Substitutions in an antibody Fv against an Arm DNA-binding domain-containing protein

Target, an Arm DNA-binding domain-containing protein from Pseudomonadota (possibly one domain of it): MLNDAKLRGAKPRDKAYKLTDSHRLYLEVKPSGGKLWRWNYSYDGKQKSMNFGIYPMVSLLDARTKRDEAYAVLC

Starting Fv, numbered sequentially along each chain (H: heavy, L: light; target residues take no prefix): VH: EVQLQQSGTVLARPGASVKMSCKASGYIFTGDFIHWVKQRPGQGLEWIGTIHLLSGDTSYNQKFKGKAKLTAVTSASTAYMEVSSLTNEDSAVYYCTRLNVVRGLWRVYWGQGTSVTVSS VL: DVLMTQTPLSLPVSLGDQASISCRSSQSLPTIKGNTYVEWYLQKPGQSPKLLIYKVSNRASGVPDRFSGSGSGTDFTLKISRVEAEDLGVYYCFQLSGPKTFGGGTKLEIK

Folding the sequences together gives this model.
Amino acid sequence: MLNDAKLRGAKPRDKAYKLTDSHRLYLEVKPSGGKLWRWNYSYDGKQKSMNFGIYPMVSLLDARTKRDEAYAVLC
Amino acid sequence: EVQLQQSGTVLARPGASVKMSCKASGYIFTGDFIHWVKQRPGQGLEWIGTIHLLSGDTSYNQKFKGKAKLTAVTSASTAYMEVSSLTNEDSAVYYCTRLNVVRGLWRVYWGQGTSVTVSS
Amino acid sequence: DVLMTQTPLSLPVSLGDQASISCRSSQSLPTIKGNTYVEWYLQKPGQSPKLLIYKVSNRASGVPDRFSGSGSGTDFTLKISRVEAEDLGVYYCFQLSGPKTFGGGTKLEIK
């Protein structure tokens, strides 16, 4: 489970890494320091990923809302 | 400010098809779903289906599978709906709508509607 | 399929009255991380619907505090504490926690 302290405190590393929330939502922290919301899902038997925008413009609550909408639409 | 602009009124014959558009404005490119809603004159609202603008992934109300086809042109920020094999029951106002959640603001935008009249 | 049954179908009021609109689902609505996704819309004559309430009880931006939503499980309610002329129109509940469905509508009108 993520919180704002973890999101703000996430530092870039040499390689991109993930900070996992719940229900397949995560924040990808890029080496550049960019923080991108992503969601993993299946569609027609294929594994796919969406982006929900960039933290902090898209907040944790916003990203969870986008995930919940996407889940309701696609699952 | 207008966020969803829909195409104009359509007069059509039974058995024809109509393709209508919903153009999203502003910076909304990724992660957005466009939902389509039908409203017959004097009646309530009915969900038709949903499309993800970037991926083109769709979900349909079972009632409208085969009747409505949703597509998108991502570069134009435009969703399309084609309604085929028109009958009088397809005469309605069709709305597109989307959710936009940024900086904690939950905003739902509706297009102005496209009126379709099917007459013999 | 989840049916959303709205009552009443027509609600005549005087300005300043309290109004209460009920929406009942045919099944208990699923939750996603403890949230139930029920929305309330107002459609004024000749206009597109406008969002009033999301996630059962949250007012949308710009919606006056005289509007409130509540409910859980199968029973959901929209209340207007003091009806104003701008509140007249048709109200719809909408659920998107399962297959998406609207209620049949409630027309709020002057006696």

All structures and outcomes here are computed predictions, and none has been measured in an experiment.

1. What happens when H:Phe33Leu, H:Leu54Ile and H:Leu105Gly alter all three heavy-chain CDRs at once? The mutant ranks worse than the starting design, which remains the incumbent, the best design so far. In CDR-H1, H:Phe33 lies against Met50, Glu69, Ala70, Val73 and Leu74, whereas H:Leu54 only grazes Asn51 and H:Leu105 has no lasting contact. The mutant cannot be placed reliably on the target. Losing the aromatic ring is the likeliest cause, though the three substitutions are not separated.

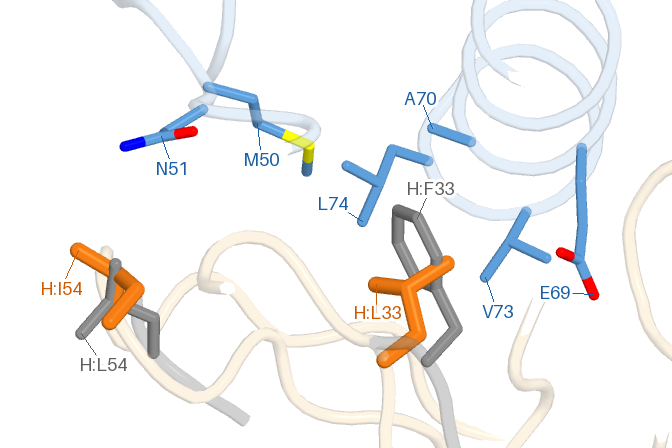
H:Phe33Leu and H:Leu54Ile, with old side chains in gray, new ones in orange, and target residues including Met50, Asn51 and Val73 in blue. Here and below, any dashes link polar atoms that lie close in one sampled model; the text follows the consensus of the predictions, so the two can differ.

2. How does L:Lys33Leu, which removes a charge from CDR-L1, fare? It is computed to be favorable and becomes the incumbent. The lysine rests against His23; the leucine keeps that contact and also reaches Arg67. A neutral, hydrophobic side chain plausibly sits beside an arginine more comfortably than a second positive charge does.

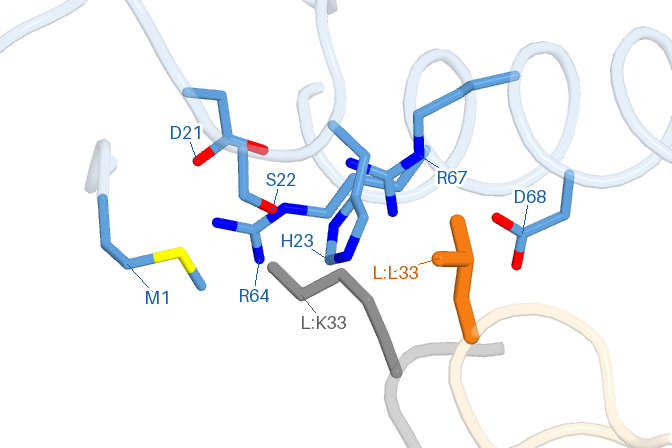
L:Lys33Leu among target residues including His23, Arg64, Arg67 and Asp68.

3. What comes of combining H:Phe33Val, H:Ser59Thr and H:Gly104Asp? The predicted effect is strongly negative. In the incumbent, H:Ser59 of CDR-H2 hydrogen-bonds to the Val73 backbone, and the backbone of H:Gly104 in CDR-H3 bonds to Asp62. No dependable arrangement emerges for the mutant. Valine covers less surface than phenylalanine, threonine adds a branch beside Val73, and aspartate brings a like charge near Asp62, so any of them could contribute.

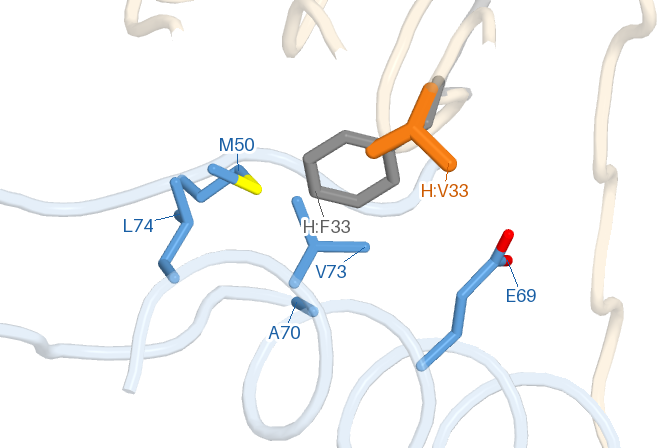
H:Phe33Val, laid onto the earlier design's pose, with Met50, Glu69, Ala70, Val73 and Leu74.

4. And if the only substitution is H:Phe33Glu? This mutant ranks far worse, and its position on the target is uncertain. The phenylalanine occupies a largely hydrophobic patch between the strand carrying Met50 and the helix carrying Val73. Glutamate would have to shed water to sit there and would face the negative charge of Glu69, which probably explains the loss.

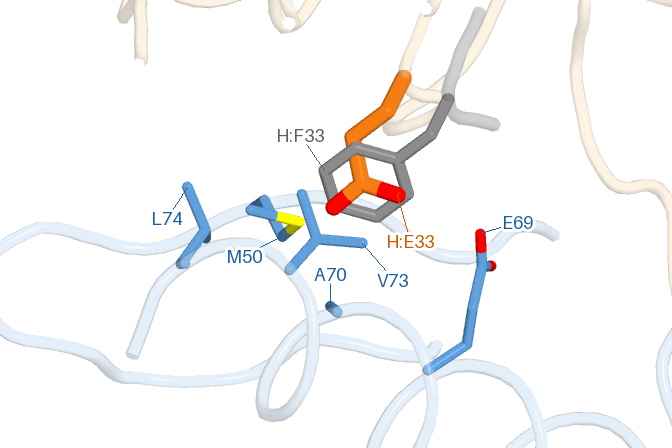
H:Phe33Glu beside Met50, Glu69, Ala70, Val73 and Leu74.

5. What does H:Phe29Ser do, a little earlier in CDR-H1? It is computed to be highly unfavorable. H:Phe29 has no stable contact with the target in the incumbent, yet the mutant finds no well-defined placement, so direct contacts do not explain the result. A phenylalanine here commonly points into the antibody and supports the loop, and a small polar serine may leave that loop poorly shaped.

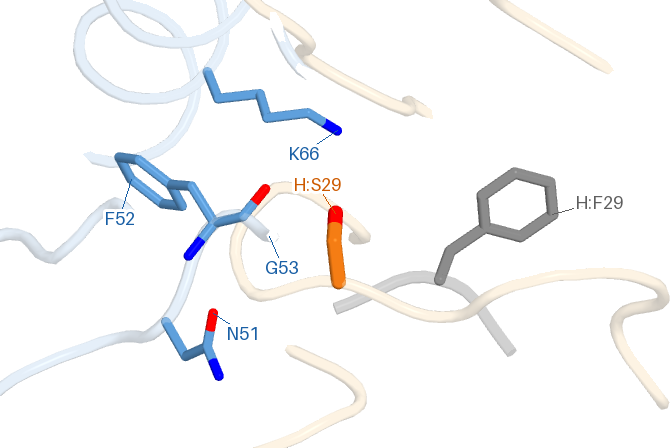
H:Phe29Ser, superimposed on the earlier design's pose, with Asn51, Phe52, Gly53 and Lys66.

6. Moving to CDR-H2, what should we expect from H:Thr58Leu? The mutant ranks much worse. The threonine hydrogen-bonds to Tyr43 through both backbone and side chain, while the leucine version yields no trustworthy complex. Leucine can still offer a backbone bond, so the cause is unclear; a wholly nonpolar side chain may be ill suited to this polar spot.

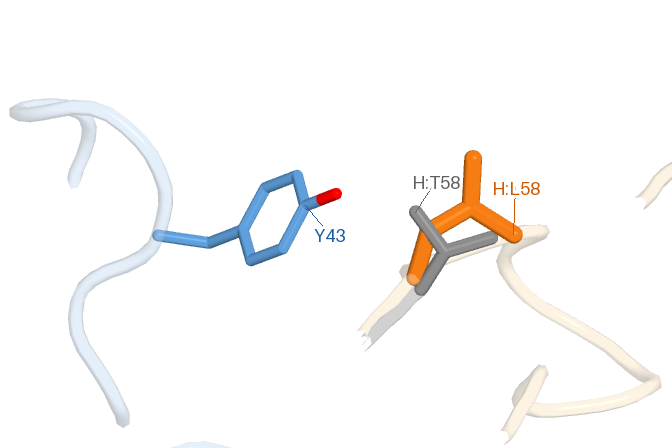
H:Thr58Leu, laid onto the earlier design's pose, next to Tyr43.

7. How does CDR-H3 respond to H:Val101Arg? The predicted effect is large and negative. The valine fits against Asp62 and Thr65 on the target helix, and with arginine the docking becomes unreliable. Although a salt bridge to Asp62 looks possible on paper, the site probably has room only for a compact side chain, and nearby Lys66 may oppose another positive charge.

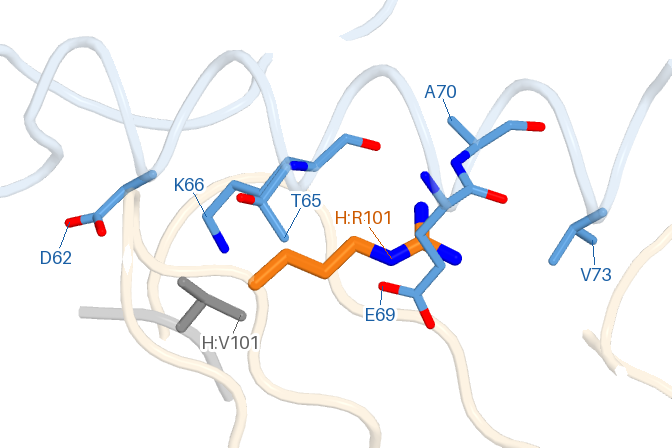
H:Val101Arg, overlaid on the earlier design's pose, with Asp62, Thr65, Lys66 and Glu69.

8. Where do H:Phe33Gln, H:Asp57Tyr and H:Gly104Gln together take the design? They are computed to be very unfavorable, leaving the complex unresolved. In the incumbent, H:Asp57 of CDR-H2 forms a salt bridge with Lys48, hydrogen-bonds to Tyr41 and leans on Tyr43. Tyrosine cannot supply that charge. The mutant also gives up the H:Phe33 ring and the flexible glycine beside Asp62, so the blame cannot be assigned to one substitution.

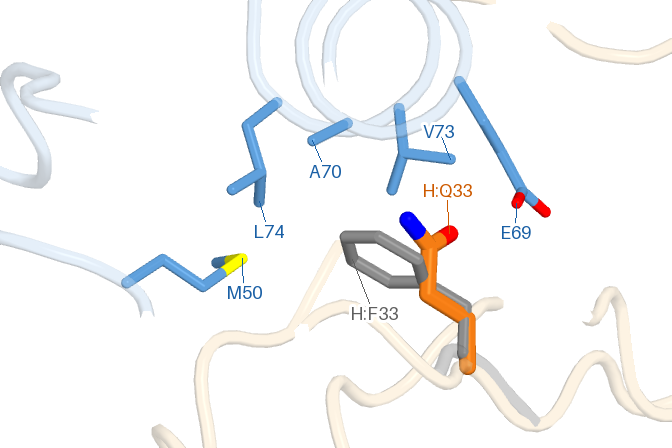
H:Phe33Gln, laid onto the earlier design's pose, with Met50, Glu69, Ala70, Val73 and Leu74.

9. What about H:Gly31Ser, H:Thr58Lys and H:Val102Leu, one in each heavy-chain CDR? This mutant ranks better, and all three substitutions pass into the incumbent. Where glycine only skims Asn51 and Phe52, H:Ser31 rests on Phe52 and hydrogen-bonds to Lys66. Where valine hardly reaches Met57 and Asp62, the longer H:Leu102 settles on the hydrophobic pair Met57 and Val58. H:Lys58 keeps the backbone bond to Tyr43, so the threonine hydroxyl is dispensable in this setting. Elsewhere, H:Thr30 gains a bond to the Asn51 backbone and H:Arg103 meets Met57. Closer filling of the interface may explain the gain, but the credit belongs to the group.

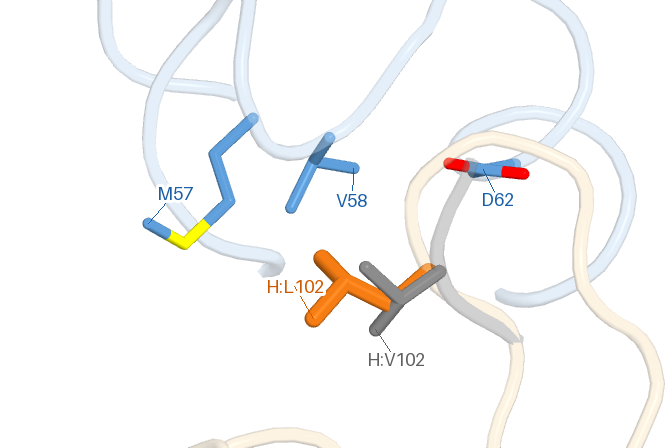
H:Val102Leu with Met57, Val58 and Asp62.

10. Does it matter if one polar residue replaces another in CDR-H2, as in H:Thr50Asn? It does, and the predicted effect is sharply negative. The threonine presses against Val73, whereas the mutant has no clear orientation on the target. Threonine's methyl group can meet a hydrophobic neighbor, and the amide of asparagine is presumably a poor stand-in.

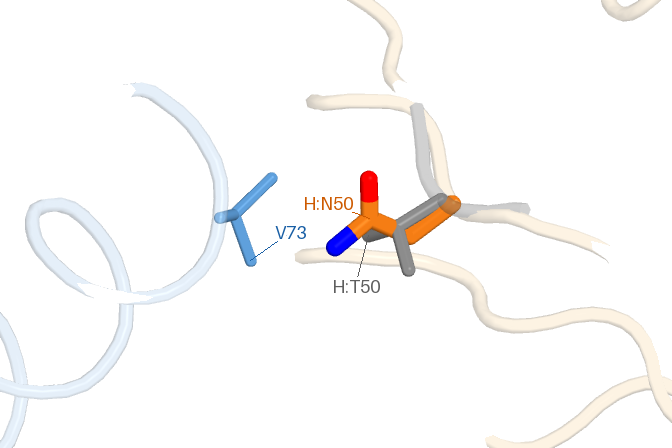
H:Thr50Asn, superimposed on the earlier design's pose, beside Val73.

11. Two residues along, what does H:His52Gln bring? It ranks about the same, so the incumbent keeps histidine. Both side chains lie against Met50, and the mutant loses the bond from H:Thr30 to the Asn51 backbone at no evident cost. Contact with Met50 apparently does not require the histidine ring.

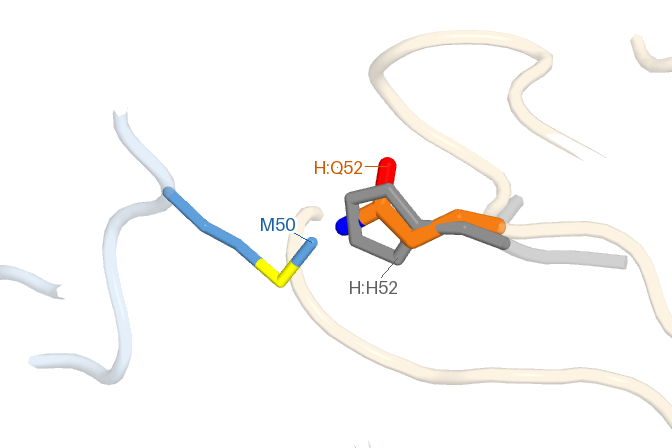
H:His52Gln beside Met50.

12. What follows from H:Asp57Glu, which keeps the charge and adds one methylene group? The mutant ranks far worse. Glutamate retains the Tyr41 hydrogen bond and the Lys48 salt bridge, but its packing shifts from Tyr43 to Tyr41 and Met50. H:Phe33 loses Leu74, H:Leu102 loses Val58, and H:Thr30 loses its bond to Asn51, although H:Asp32 gains a salt bridge with Lys66. The extra length seems to preserve the local pairing at the expense of the wider fit.

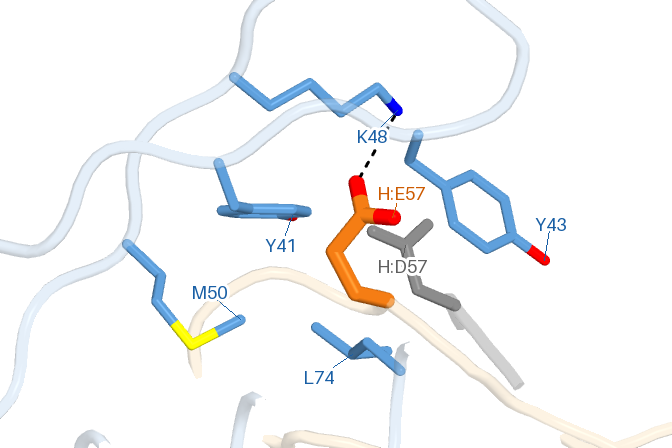
H:Asp57Glu with Tyr41, Tyr43, Lys48, Met50 and Leu74.

13. Turning to CDR-L3, how does L:Lys100Trp compare? The predicted effect is positive, and the tryptophan is carried forward. By this stage the lysine only brushes Ala72 and Val73. The tryptophan likewise just brushes Val73, and H:Arg103 loses its contact with Met57, so the target contacts do not account for the gain. The large ring might instead steady the neighboring antibody loops.

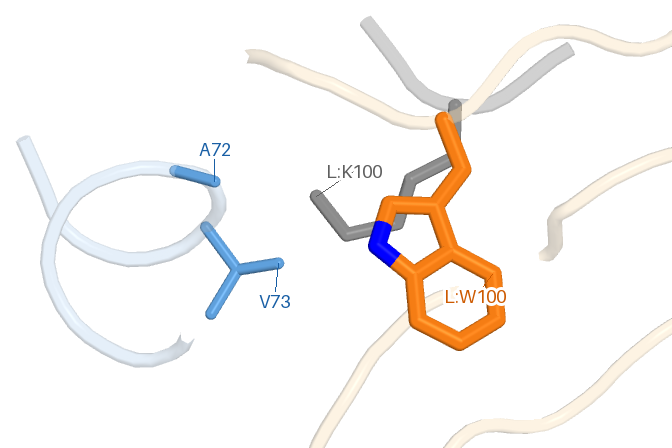
L:Lys100Trp near Ala72 and Val73.

14. What if H:His52Val puts a small hydrophobic residue into CDR-H2? It is computed to be roughly neutral, and the incumbent stands. Valine contacts Met50 as histidine does. Around it, H:Ser31 exchanges its bond to Lys66 for one to the Asn51 backbone, while H:Phe33 loses its packing with Leu74 and H:Ser59 with Val73. Quite different side chains appear able to serve beside the flexible methionine.

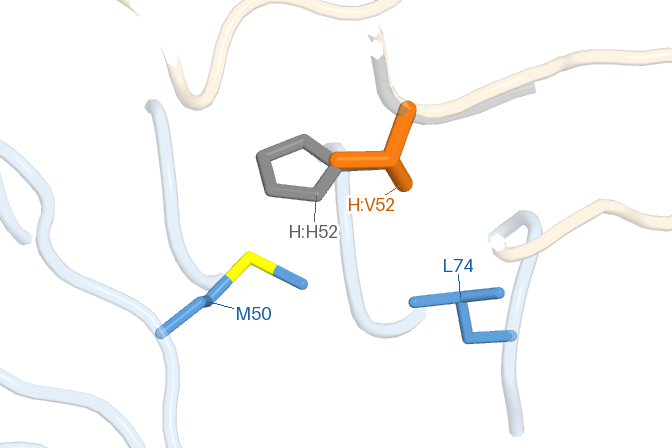
H:His52Val with Met50 and Leu74.

15. How do H:Phe33Met, L:Ser97Pro and L:Gly98Ala fare together? They rank much worse, and no convincing complex is predicted. In the incumbent, H:Phe33 covers Met50, Glu69, Ala70 and Leu74, while the two CDR-L3 residues scarcely reach Ala72. Methionine is hydrophobic but lacks a flat, rigid face, and adding proline while removing glycine restricts the light-chain loop. Either effect, or both, could be responsible.

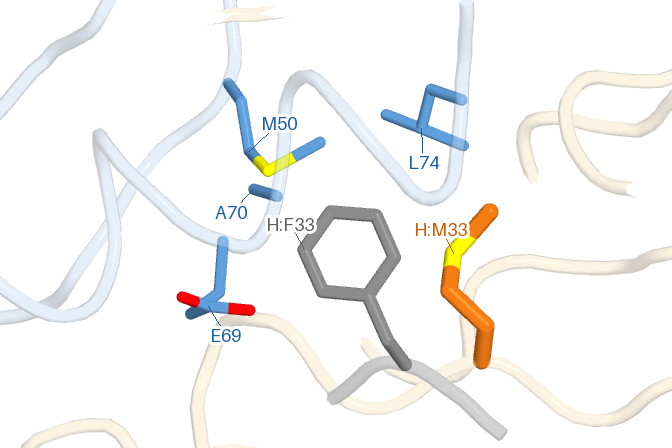
H:Phe33Met with Met50, Glu69, Ala70 and Leu74.

16. At the base of CDR-H3, what is the effect of H:Leu99Glu? It is computed to be strongly unfavorable. The leucine lies against Glu69, and the mutant cannot be positioned with any assurance. Two carboxylates in a sheltered space would probably repel each other, whereas leucine can cover the hydrocarbon part of the target's glutamate without that penalty.

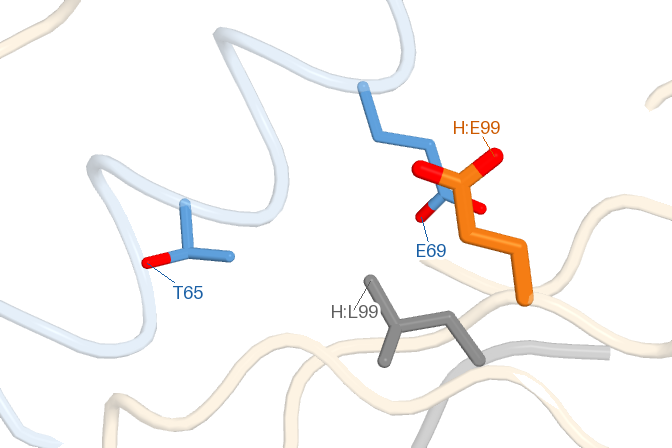
H:Leu99Glu, overlaid on the earlier design's pose, with Thr65 and Glu69.

17. What does an aromatic ring do in CDR-L3, introduced by L:Leu96Phe? The mutant ranks better and takes over as the incumbent. Leucine makes only glancing contact with Ala72, while phenylalanine packs against Glu69. Farther off, H:Phe29 and H:Arg103 gain contact with Met57, the latter adding a backbone-to-backbone hydrogen bond, although L:Ile32 loses Asp68 and L:Leu33 loses Arg67. The larger ring may fill a gap beside the helix and seat the heavy-chain loops more closely.

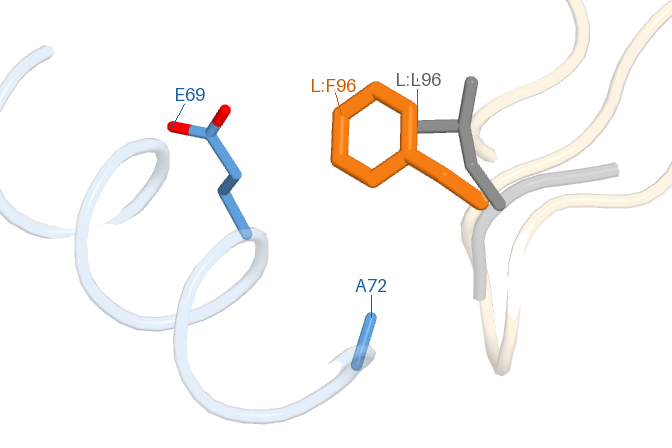
L:Leu96Phe with Glu69 and Ala72.

18. And what of exchanging one aromatic residue for another in the same loop, with L:Trp100Tyr? The predicted effect is negative, so tryptophan stays. Tyrosine engages Val73 more fully than tryptophan does, and L:Ile32 regains Asp68. However, packing is lost between H:Phe29 and Met57, H:His35 and Glu69, and L:Leu33 and Asp68. These scattered losses seem to outweigh the closer local contact.

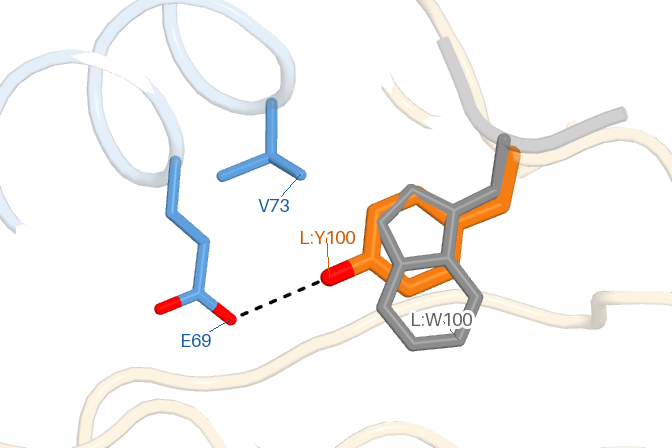
L:Trp100Tyr with Glu69 and Val73.

The best design overall is mutant 17, which ranks far better than the start and has a confidently predicted interface. It carries H:Gly31Ser, H:Thr58Lys, H:Val102Leu, L:Lys33Leu, L:Leu96Phe and L:Lys100Trp.

Final design: VH: EVQLQQSGTVLARPGASVKMSCKASGYIFTSDFIHWVKQRPGQGLEWIGTIHLLSGDKSYNQKFKGKAKLTAVTSASTAYMEVSSLTNEDSAVYYCTRLNVLRGLWRVYWGQGTSVTVSS VL: DVLMTQTPLSLPVSLGDQASISCRSSQSLPTILGNTYVEWYLQKPGQSPKLLIYKVSNRASGVPDRFSGSGSGTDFTLKISRVEAEDLGVYYCFQFSGPWTFGGGTKLEIK

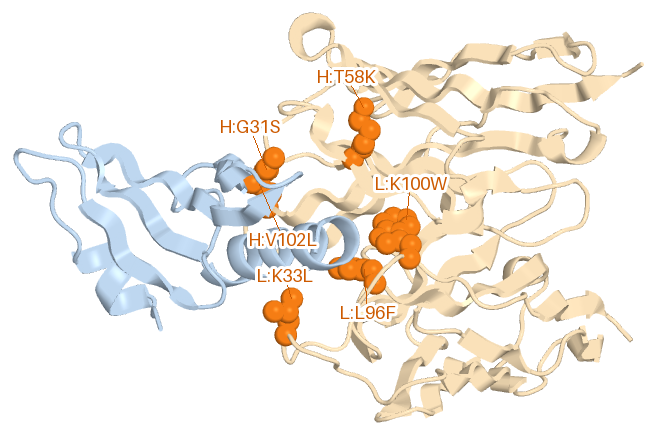
The whole final complex, with the target in pale blue, the binder in pale orange and the side chains that differ from the start as orange spheres.

What, then, does this target want from a binder? The predictions favor nonpolar cover for the helix surface from Glu69 to Leu74 and for neighboring Met50. The aromatic H:Phe33 sits at the center, H:Thr50 and H:Trp47 meet Val73, and H:Leu99 and L:Phe96 lie against Glu69, which takes a hydrogen bond from H:His35. On the strand side, they favor a short acidic residue, H:Asp57, paired with Lys48 and Tyr41, together with the backbone bond from H:Lys58 to Tyr43.

In CDR-H3, the preferred arrangement has compact H:Val101 against the helix and the backbones of H:Arg103 and H:Gly104 bonded to Asp62. Hydrophobic H:Leu102 on Met57 and Val58, small polar H:Ser31 by Phe52, and H:Lys58 are favored as a set. In the light chain, leucine is preferred to lysine beside His23, L:Asn35 and L:Tyr37 offer hydrogen bonds to Asp68, and L:Trp100 outranks lysine or tyrosine despite little direct contact. H:His52 is more permissive, accepting glutamine or valine.

The predictions argue against acidic side chains facing Glu69, a longer acid at H:Asp57, arginine at H:Val101, asparagine at H:Thr50 and leucine at heavy-chain position 58. They also favor keeping the ring of H:Phe29, which appears to matter even when it makes no steady contact with the target.